Biochemist: A tryptophan sits among the strands at this site on our target, a WGR domain-containing protein from a Thorarchaeota archaeon.

The target sequence is MGTNSKSTGQLIQVNPINGTQQFWNGELNGKSVTIHFGKVGTPGHRGSREFPSANAAEQFLALRVRQKLEEGYKPLPLRNNRR

The starting minibinder is MEKEFKISFEEFMKVIEQAESPEEVRQLVKKAIREFSEDEDLTDDQIEDLVDMYLGQLAKEIAFMSGGSFVLDEDDSELTAFLLKKLKKKAKKQ

Folding the sequences together gives this model.
Amino acid sequence: MGTNSKSTGQLIQVNPINGTQQFWNGELNGKSVTIHFGKVGTPGHRGSREFPSANAAEQFLALRVRQKLEEGYKPLPLRNNRR
Amino acid sequence: MEKEFKISFEEFMKVIEQAESPEEVRQLVKKAIREFSEDEDLTDDQIEDLVDMYLGQLAKEIAFMSGGSFVLDEDDSELTAFLLKKLKKKAKKQ
């Protein structure tokens, strides 16, 4: 679910190159945004950025989430038992 | 267990010193990232995410060393110009 901070949750897409699932998520912690993404089941790539203010960090993270949704990522369902 | 993708500050500075324009900084960083991750099937979008994160991290470190301002650049042009300014300052100290 989330982490110790505010989180976007997991976004998931099928990697069009190799057909595997890939994840993306972001965490907002004060003025810092941490982005974490990669192949599901692997450590992936993690990077953090500091911003001039917490509001700037939040706006950046919101923009990235919108971009990922436009790219075809979908939020991971919260244990929907849909089968 | 794969290594976290980390490009050291020294490696970034080498890449950036070759650049003659803001777009060249971004392209050289992108090239380095593709080479570091060549055994992954990263999409173009994932590569752009890494480029953005490494340029942002580098700008933060340079701003810290200079006493100060972070500049968040929606299209990286201000960040790149800031980084180039820092490269010129570093070259002068030689």

Structural biologist: The structures and binding effects we discuss are predictions, not measurements. Each mutant changes the template, meaning the best binder so far, and is compared with it.

Biochemist: Should changing glutamate 40 and aspartate 52 both to tyrosine weaken binding?

Structural biologist: Yes, it is predicted to. In the template, loop residue Glu40 hydrogen-bonds to target His45, and Asp52, on helix 3, forms a salt bridge with target Arg64. The mutant removes both carboxylates and cannot be placed reliably. Either change could be responsible.

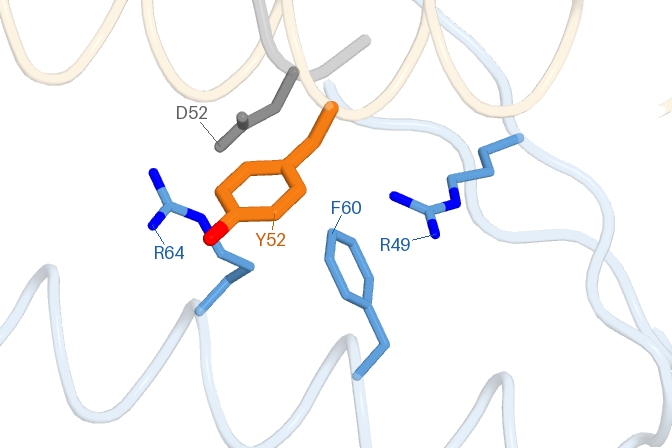
Aspartate 52 to tyrosine, with the old side chain gray, the new one orange, and target Arg49, Phe60 and Arg64 blue. In every panel, a dashed line is a polar contact in that particular model; the text follows the consensus of the predictions, so the two can differ.

Biochemist: Does glutamine 46 to asparagine, with aspartate 52 to leucine, favour binding or disfavour it?

Structural biologist: The prediction disfavours it. Gln46, on helix 3, hydrogen-bonds to target Gln22 and rests against target Phe37. Asparagine may fall short, and leucine cannot keep Asp52's salt bridge, but no dependable complex emerges to check.

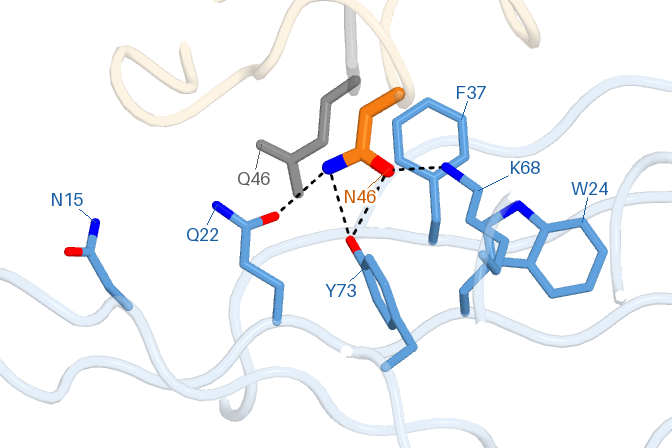
Glutamine 46 to asparagine, near target Gln22, Trp24 and Phe37.

Biochemist: How would you describe the impact of aspartate 49 to leucine?

Structural biologist: Negative, as modelled. Asp49, on helix 3, hydrogen-bonds to the target's Trp24, touches its Phe37 and pairs with its Lys68. The mutant's placement is uncertain, plausibly because leucine can serve neither polar partner.

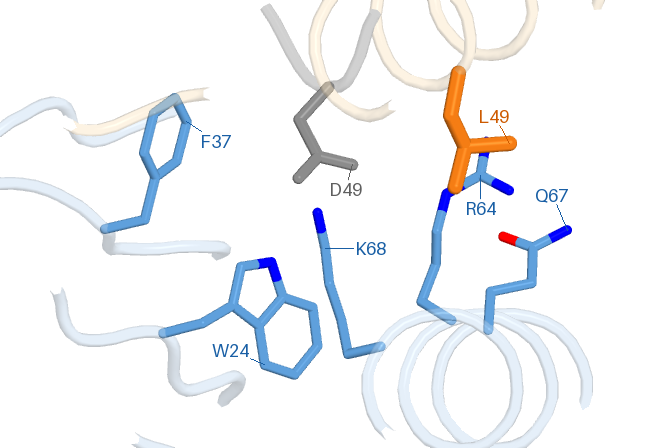
Aspartate 49 to leucine, laid onto the template's pose near target Trp24, Phe37 and Lys68.

Biochemist: Say we change threonine 43 to valine. Gain, loss, or no real difference?

Structural biologist: A predicted loss. This loop threonine lies against target Pro16, and the mutant has no settled binding position. Valine is similar in size, so the hydroxyl may matter, though that contact doesn't show why.

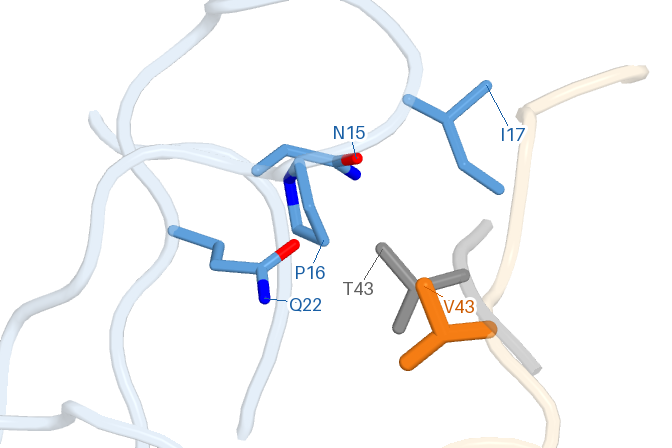
Threonine 43 to valine, near target Asn15, Pro16 and Ile17.

Biochemist: Should glutamate 40 to aspartate, plus aspartate 49 to histidine, bind worse?

Structural biologist: Yes, the computed result is worse, with no trustworthy arrangement. The shorter acid may miss target His45, while histidine lacks the negative charge that pairs with target Lys68. Their effects can't be separated.

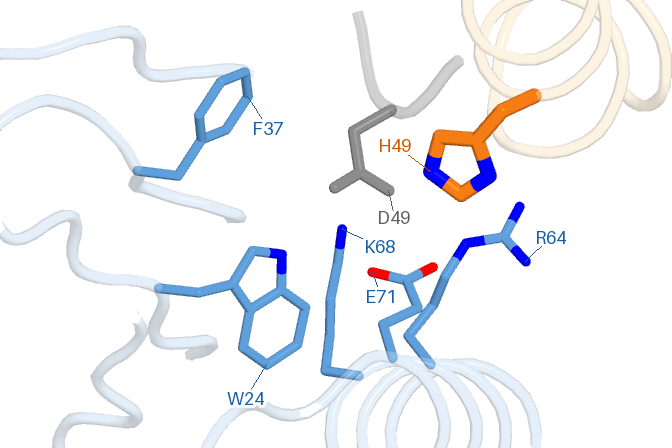
Aspartate 49 to histidine, laid onto the template's pose near target Trp24, Arg64 and Lys68.

Biochemist: Does phenylalanine 70 to arginine help or hinder?

Structural biologist: It is expected to hinder. This loop residue has no consistent target contact, and the mutant's position is unresolved, so contacts don't explain it.

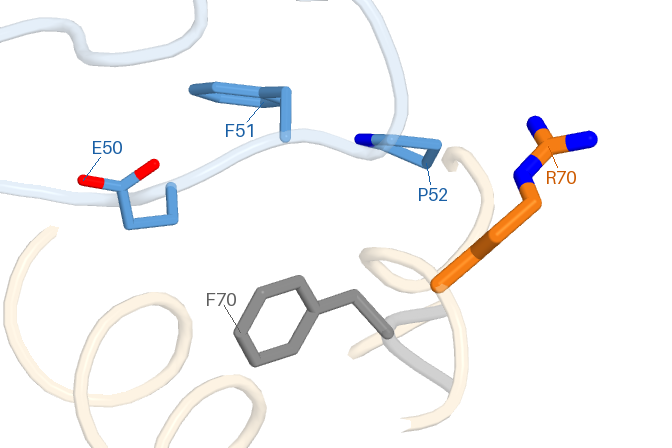
Phenylalanine 70 to arginine, laid onto the template's pose near target Glu50, Phe51 and Pro52.

Biochemist: What is the impact of aspartate 41 to proline?

Structural biologist: Positive, by prediction, so this becomes the template. Asp41 hydrogen-bonds with target Asn15 and Asn18 and touches target Ile17, whereas proline makes no lasting contact. The binder shifts: its Thr43, Asp49 and Leu50 lose packing against target Pro16, Phe37 and His45, respectively. In exchange, its Glu2 reaches target His36 and Arg46, and its Lys3 bonds backbone to backbone with target Gly44. Proline may restrict the loop in a way that favours this arrangement.

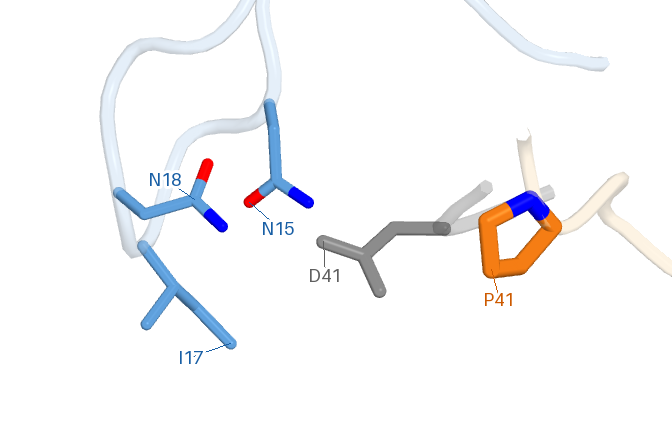
Aspartate 41 to proline, near target Asn15, Ile17 and Asn18.

Biochemist: Suppose we change glutamate 2 to proline. Gain, loss, or neither?

Structural biologist: A predicted gain, and it carries forward. Glu2's hydrogen bond to target His36 and salt bridge with target Arg46 give way to proline nestling against both, and against target His45. A stiffer, snugly packed terminus may be worth more than those polar links.

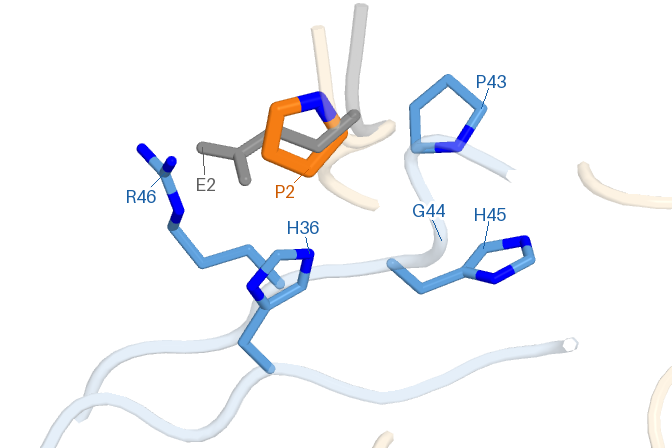
Glutamate 2 to proline, near target His36, His45 and Arg46.

Biochemist: Should phenylalanine 5 to tyrosine, with aspartate 52 to glutamate, bind worse?

Structural biologist: No, it is predicted to bind better, and both changes join the template. Phe5 has no stable contact, but Tyr5 packs against and hydrogen-bonds to target His45, and pairs backbones with target Arg46. Glu52 trades the salt bridge with the target's Arg64 for packing against its Phe60 and a backbone hydrogen bond with its Arg49.

Binder Gln57 also gains a bond to the backbone of target Ser48, while binder Pro2 and Lys3 leave target His45, and binder Met53 leaves target Val33. Neither change can take sole credit.

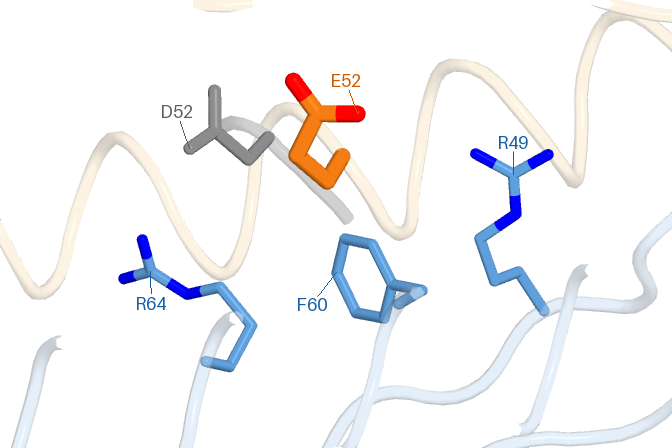
Aspartate 52 to glutamate, near target Arg49, Phe60 and Arg64.

Biochemist: Does leucine 42 to aspartate favour binding or disfavour it?

Structural biologist: It strongly disfavours predicted binding. This loop leucine leans on target His45, and the mutant finds no convincing fit. A short, charged side chain probably cannot replace that nonpolar surface.

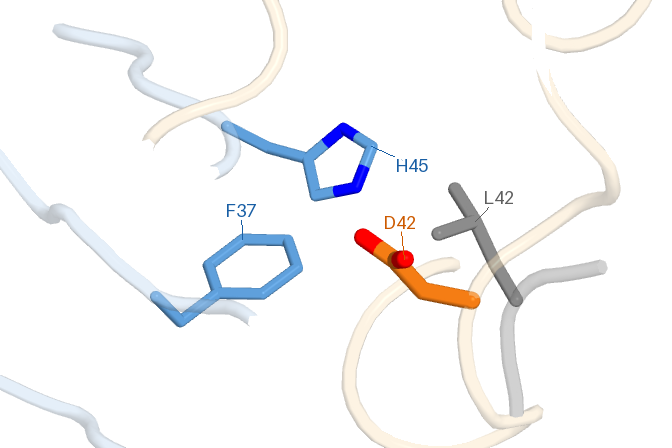
Leucine 42 to aspartate, laid onto the template's pose near target Phe37 and His45.

Biochemist: How would you describe the effect of tyrosine 5 to leucine?

Structural biologist: Strongly negative, as modelled. Leucine loses the packing and hydrogen bond with target His45 and only grazes target Arg46. Binder Lys3 moves against that histidine, apparently a poor substitute for the tyrosine.

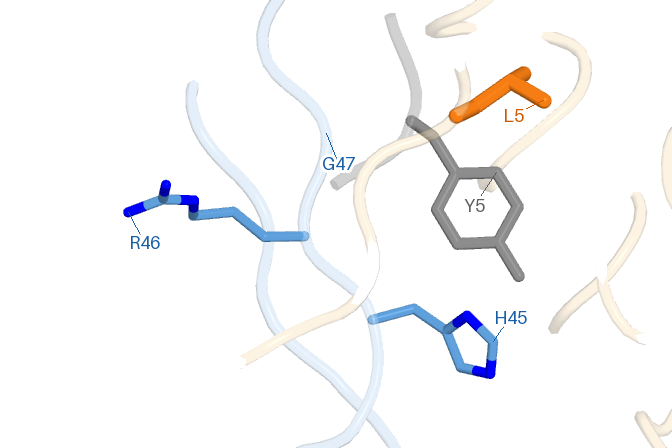
Tyrosine 5 to leucine, near target His45, Arg46 and Gly47.

Biochemist: Take glutamine 46 to aspartate. Gain, loss, or little difference?

Structural biologist: A large predicted loss, with no reliable placement. Like asparagine earlier, aspartate is shorter than glutamine, suggesting that length matters for reaching target Gln22 and Phe37. A charge beside that aromatic ring may add to the cost.

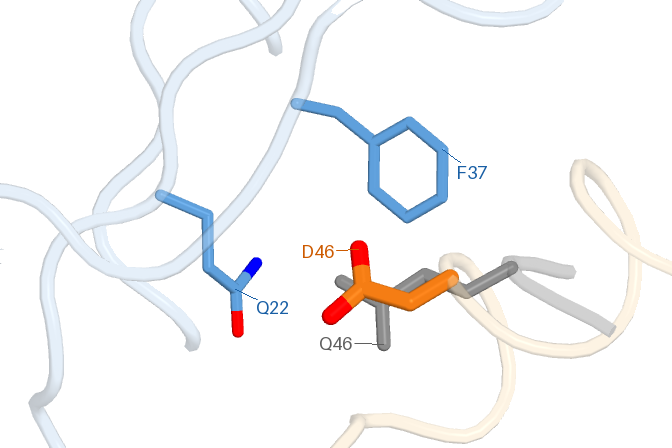
Glutamine 46 to aspartate, near target Gln22 and Phe37.

Biochemist: Should proline 41 to aspartate, with lysine 60 to glutamine, weaken binding?

Structural biologist: Yes, greatly, in the prediction. Lys60, on helix 3, forms a salt bridge with target Glu50, which neutral glutamine merely brushes. Neither residue at binder position 41 holds a contact here. Losing the charge pair is a plausible cause, but so is undoing the earlier proline change.

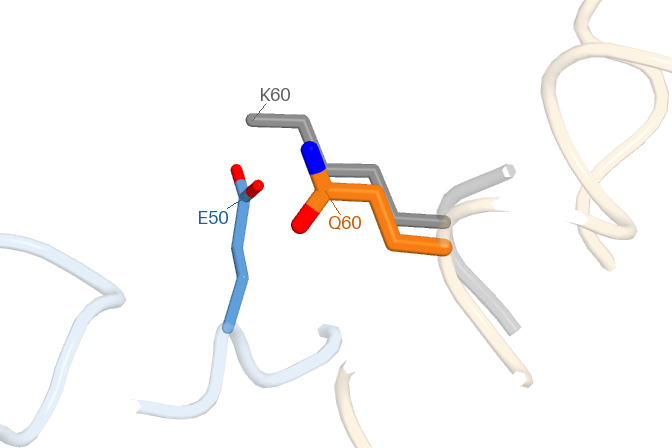
Lysine 60 to glutamine, near target Glu50.

Biochemist: Does methionine 53 to leucine help or hinder?

Structural biologist: It is predicted to hinder badly. From helix 3, Met53 lies across target Ile35, Gly47, Ser48, Arg49 and Phe60. Leucine is also hydrophobic, yet gives no well-defined complex, so this patch probably suits a flexible, unbranched chain.

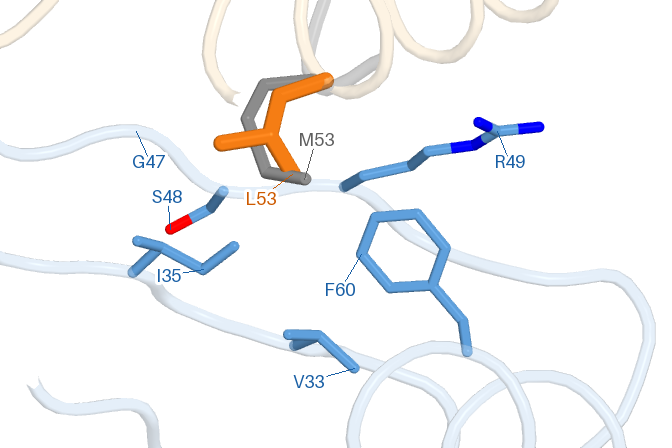
Methionine 53 to leucine, near target Ile35, Gly47 and Phe60.

Biochemist: What is the impact of leucine 28 to lysine together with methionine 53 to leucine?

Structural biologist: Very negative, as computed, and the placement is again uncertain. Leu28, on helix 2, has no regular target contact. Replacing Met53 could account for the loss by itself, so we learn little about the lysine.

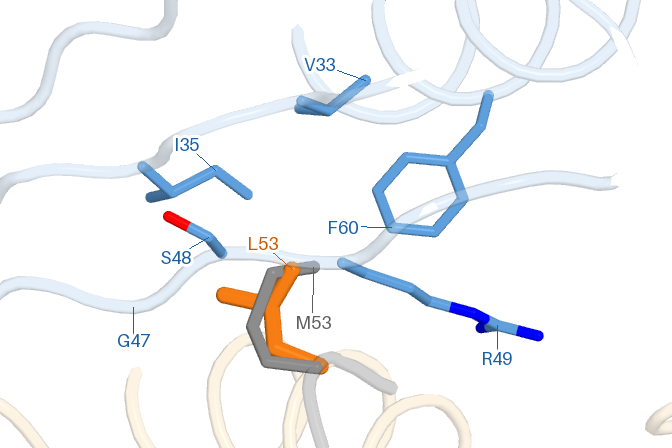
Methionine 53 to leucine in the double mutant, near target Ile35, Ser48 and Phe60.

Biochemist: Say we change aspartate 73 to lysine. Gain, loss, or neither?

Structural biologist: A large predicted loss. Either side chain in this loop only skims target Pro52. The charge reverses, but the contacts offer no explanation.

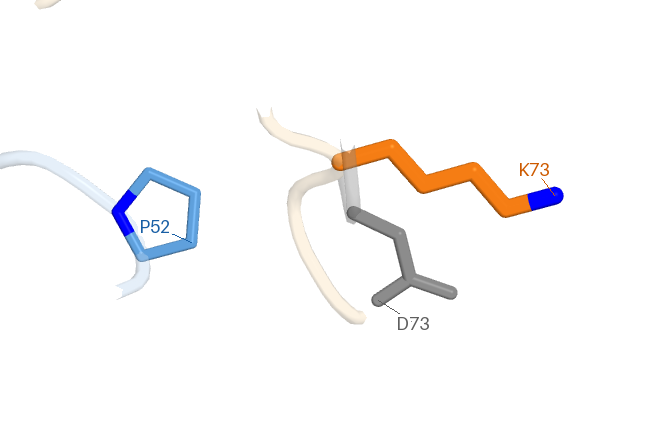
Aspartate 73 to lysine, near target Pro52.

Biochemist: Should methionine 1 to glycine, with tyrosine 5 to leucine, bind worse?

Structural biologist: Yes, far worse, as modelled. Binder residue 1 hardly meets target Pro43 either way. Leu5 keeps the backbone bond to target Arg46 this time, but again cedes target His45 to binder Lys3. Binder Glu4 and Lys60 also lose packing against target Arg46 and Glu50, respectively. Both Leu5 mutants lack tyrosine's hold on the histidine, the likely common cause.

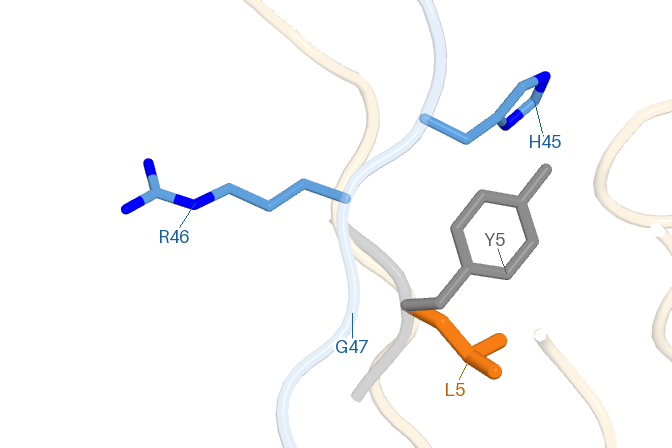
Tyrosine 5 to leucine in the double mutant, near target His45, Arg46 and Gly47.

Biochemist: Does tyrosine 54 to valine favour binding or disfavour it?

Structural biologist: Neither, the prediction suggests, so the template stays. Although next to Met53 on helix 3, neither side chain steadily engages the target, which may explain the tolerance.

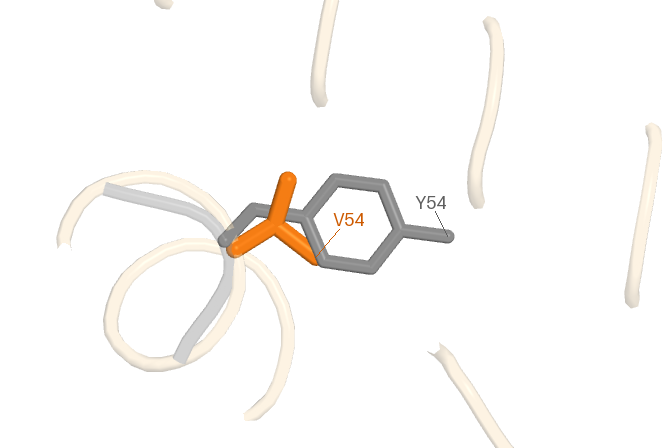
Tyrosine 54 to valine, with no target residue close enough to draw.

Biochemist: Which design comes out best overall?

Structural biologist: The one carrying Pro2, Tyr5, Pro41 and Glu52, which is predicted to bind far better than the start.

Its sequence is MPKEYKISFEEFMKVIEQAESPEEVRQLVKKAIREFSEDEPLTDDQIEDLVEMYLGQLAKEIAFMSGGSFVLDEDDSELTAFLLKKLKKKAKKQ

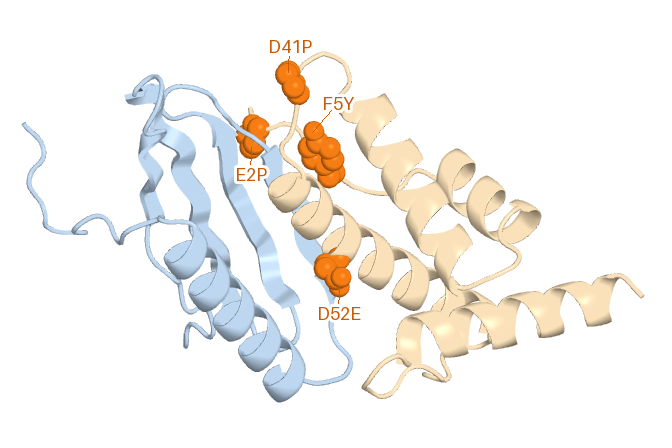
The final complex, with the target pale blue, the binder pale orange, and side chains that differ from the start as orange spheres.

Biochemist: So what does this target want from a binder?

Structural biologist: The predictions favour an N-terminal segment that pairs backbones with target Gly44 and Arg46, and prolines at binder positions 2 and 41, perhaps for their rigidity. Around target His45, they favour the binder's hydrogen-bonding aromatic Tyr5 and nonpolar Leu42, accompanied by Glu40.

Along helix 3, they favour a long amide at 46 for target Gln22 and Phe37, an acid at 49 for target Trp24, Arg64 and Lys68, and methionine at 53 for the patch around target Ile35 and Phe60. Binder Glu52 and Lys60 also contact the target, though, like Glu40, neither is tested alone.

They disfavour shortening binder residue 46, removing the charge at 49, adding an acid at 42, or putting leucine at 5 or 53. Even binder Phe70 and Asp73 deserve caution, since scant contact doesn't guarantee that a position is free to change.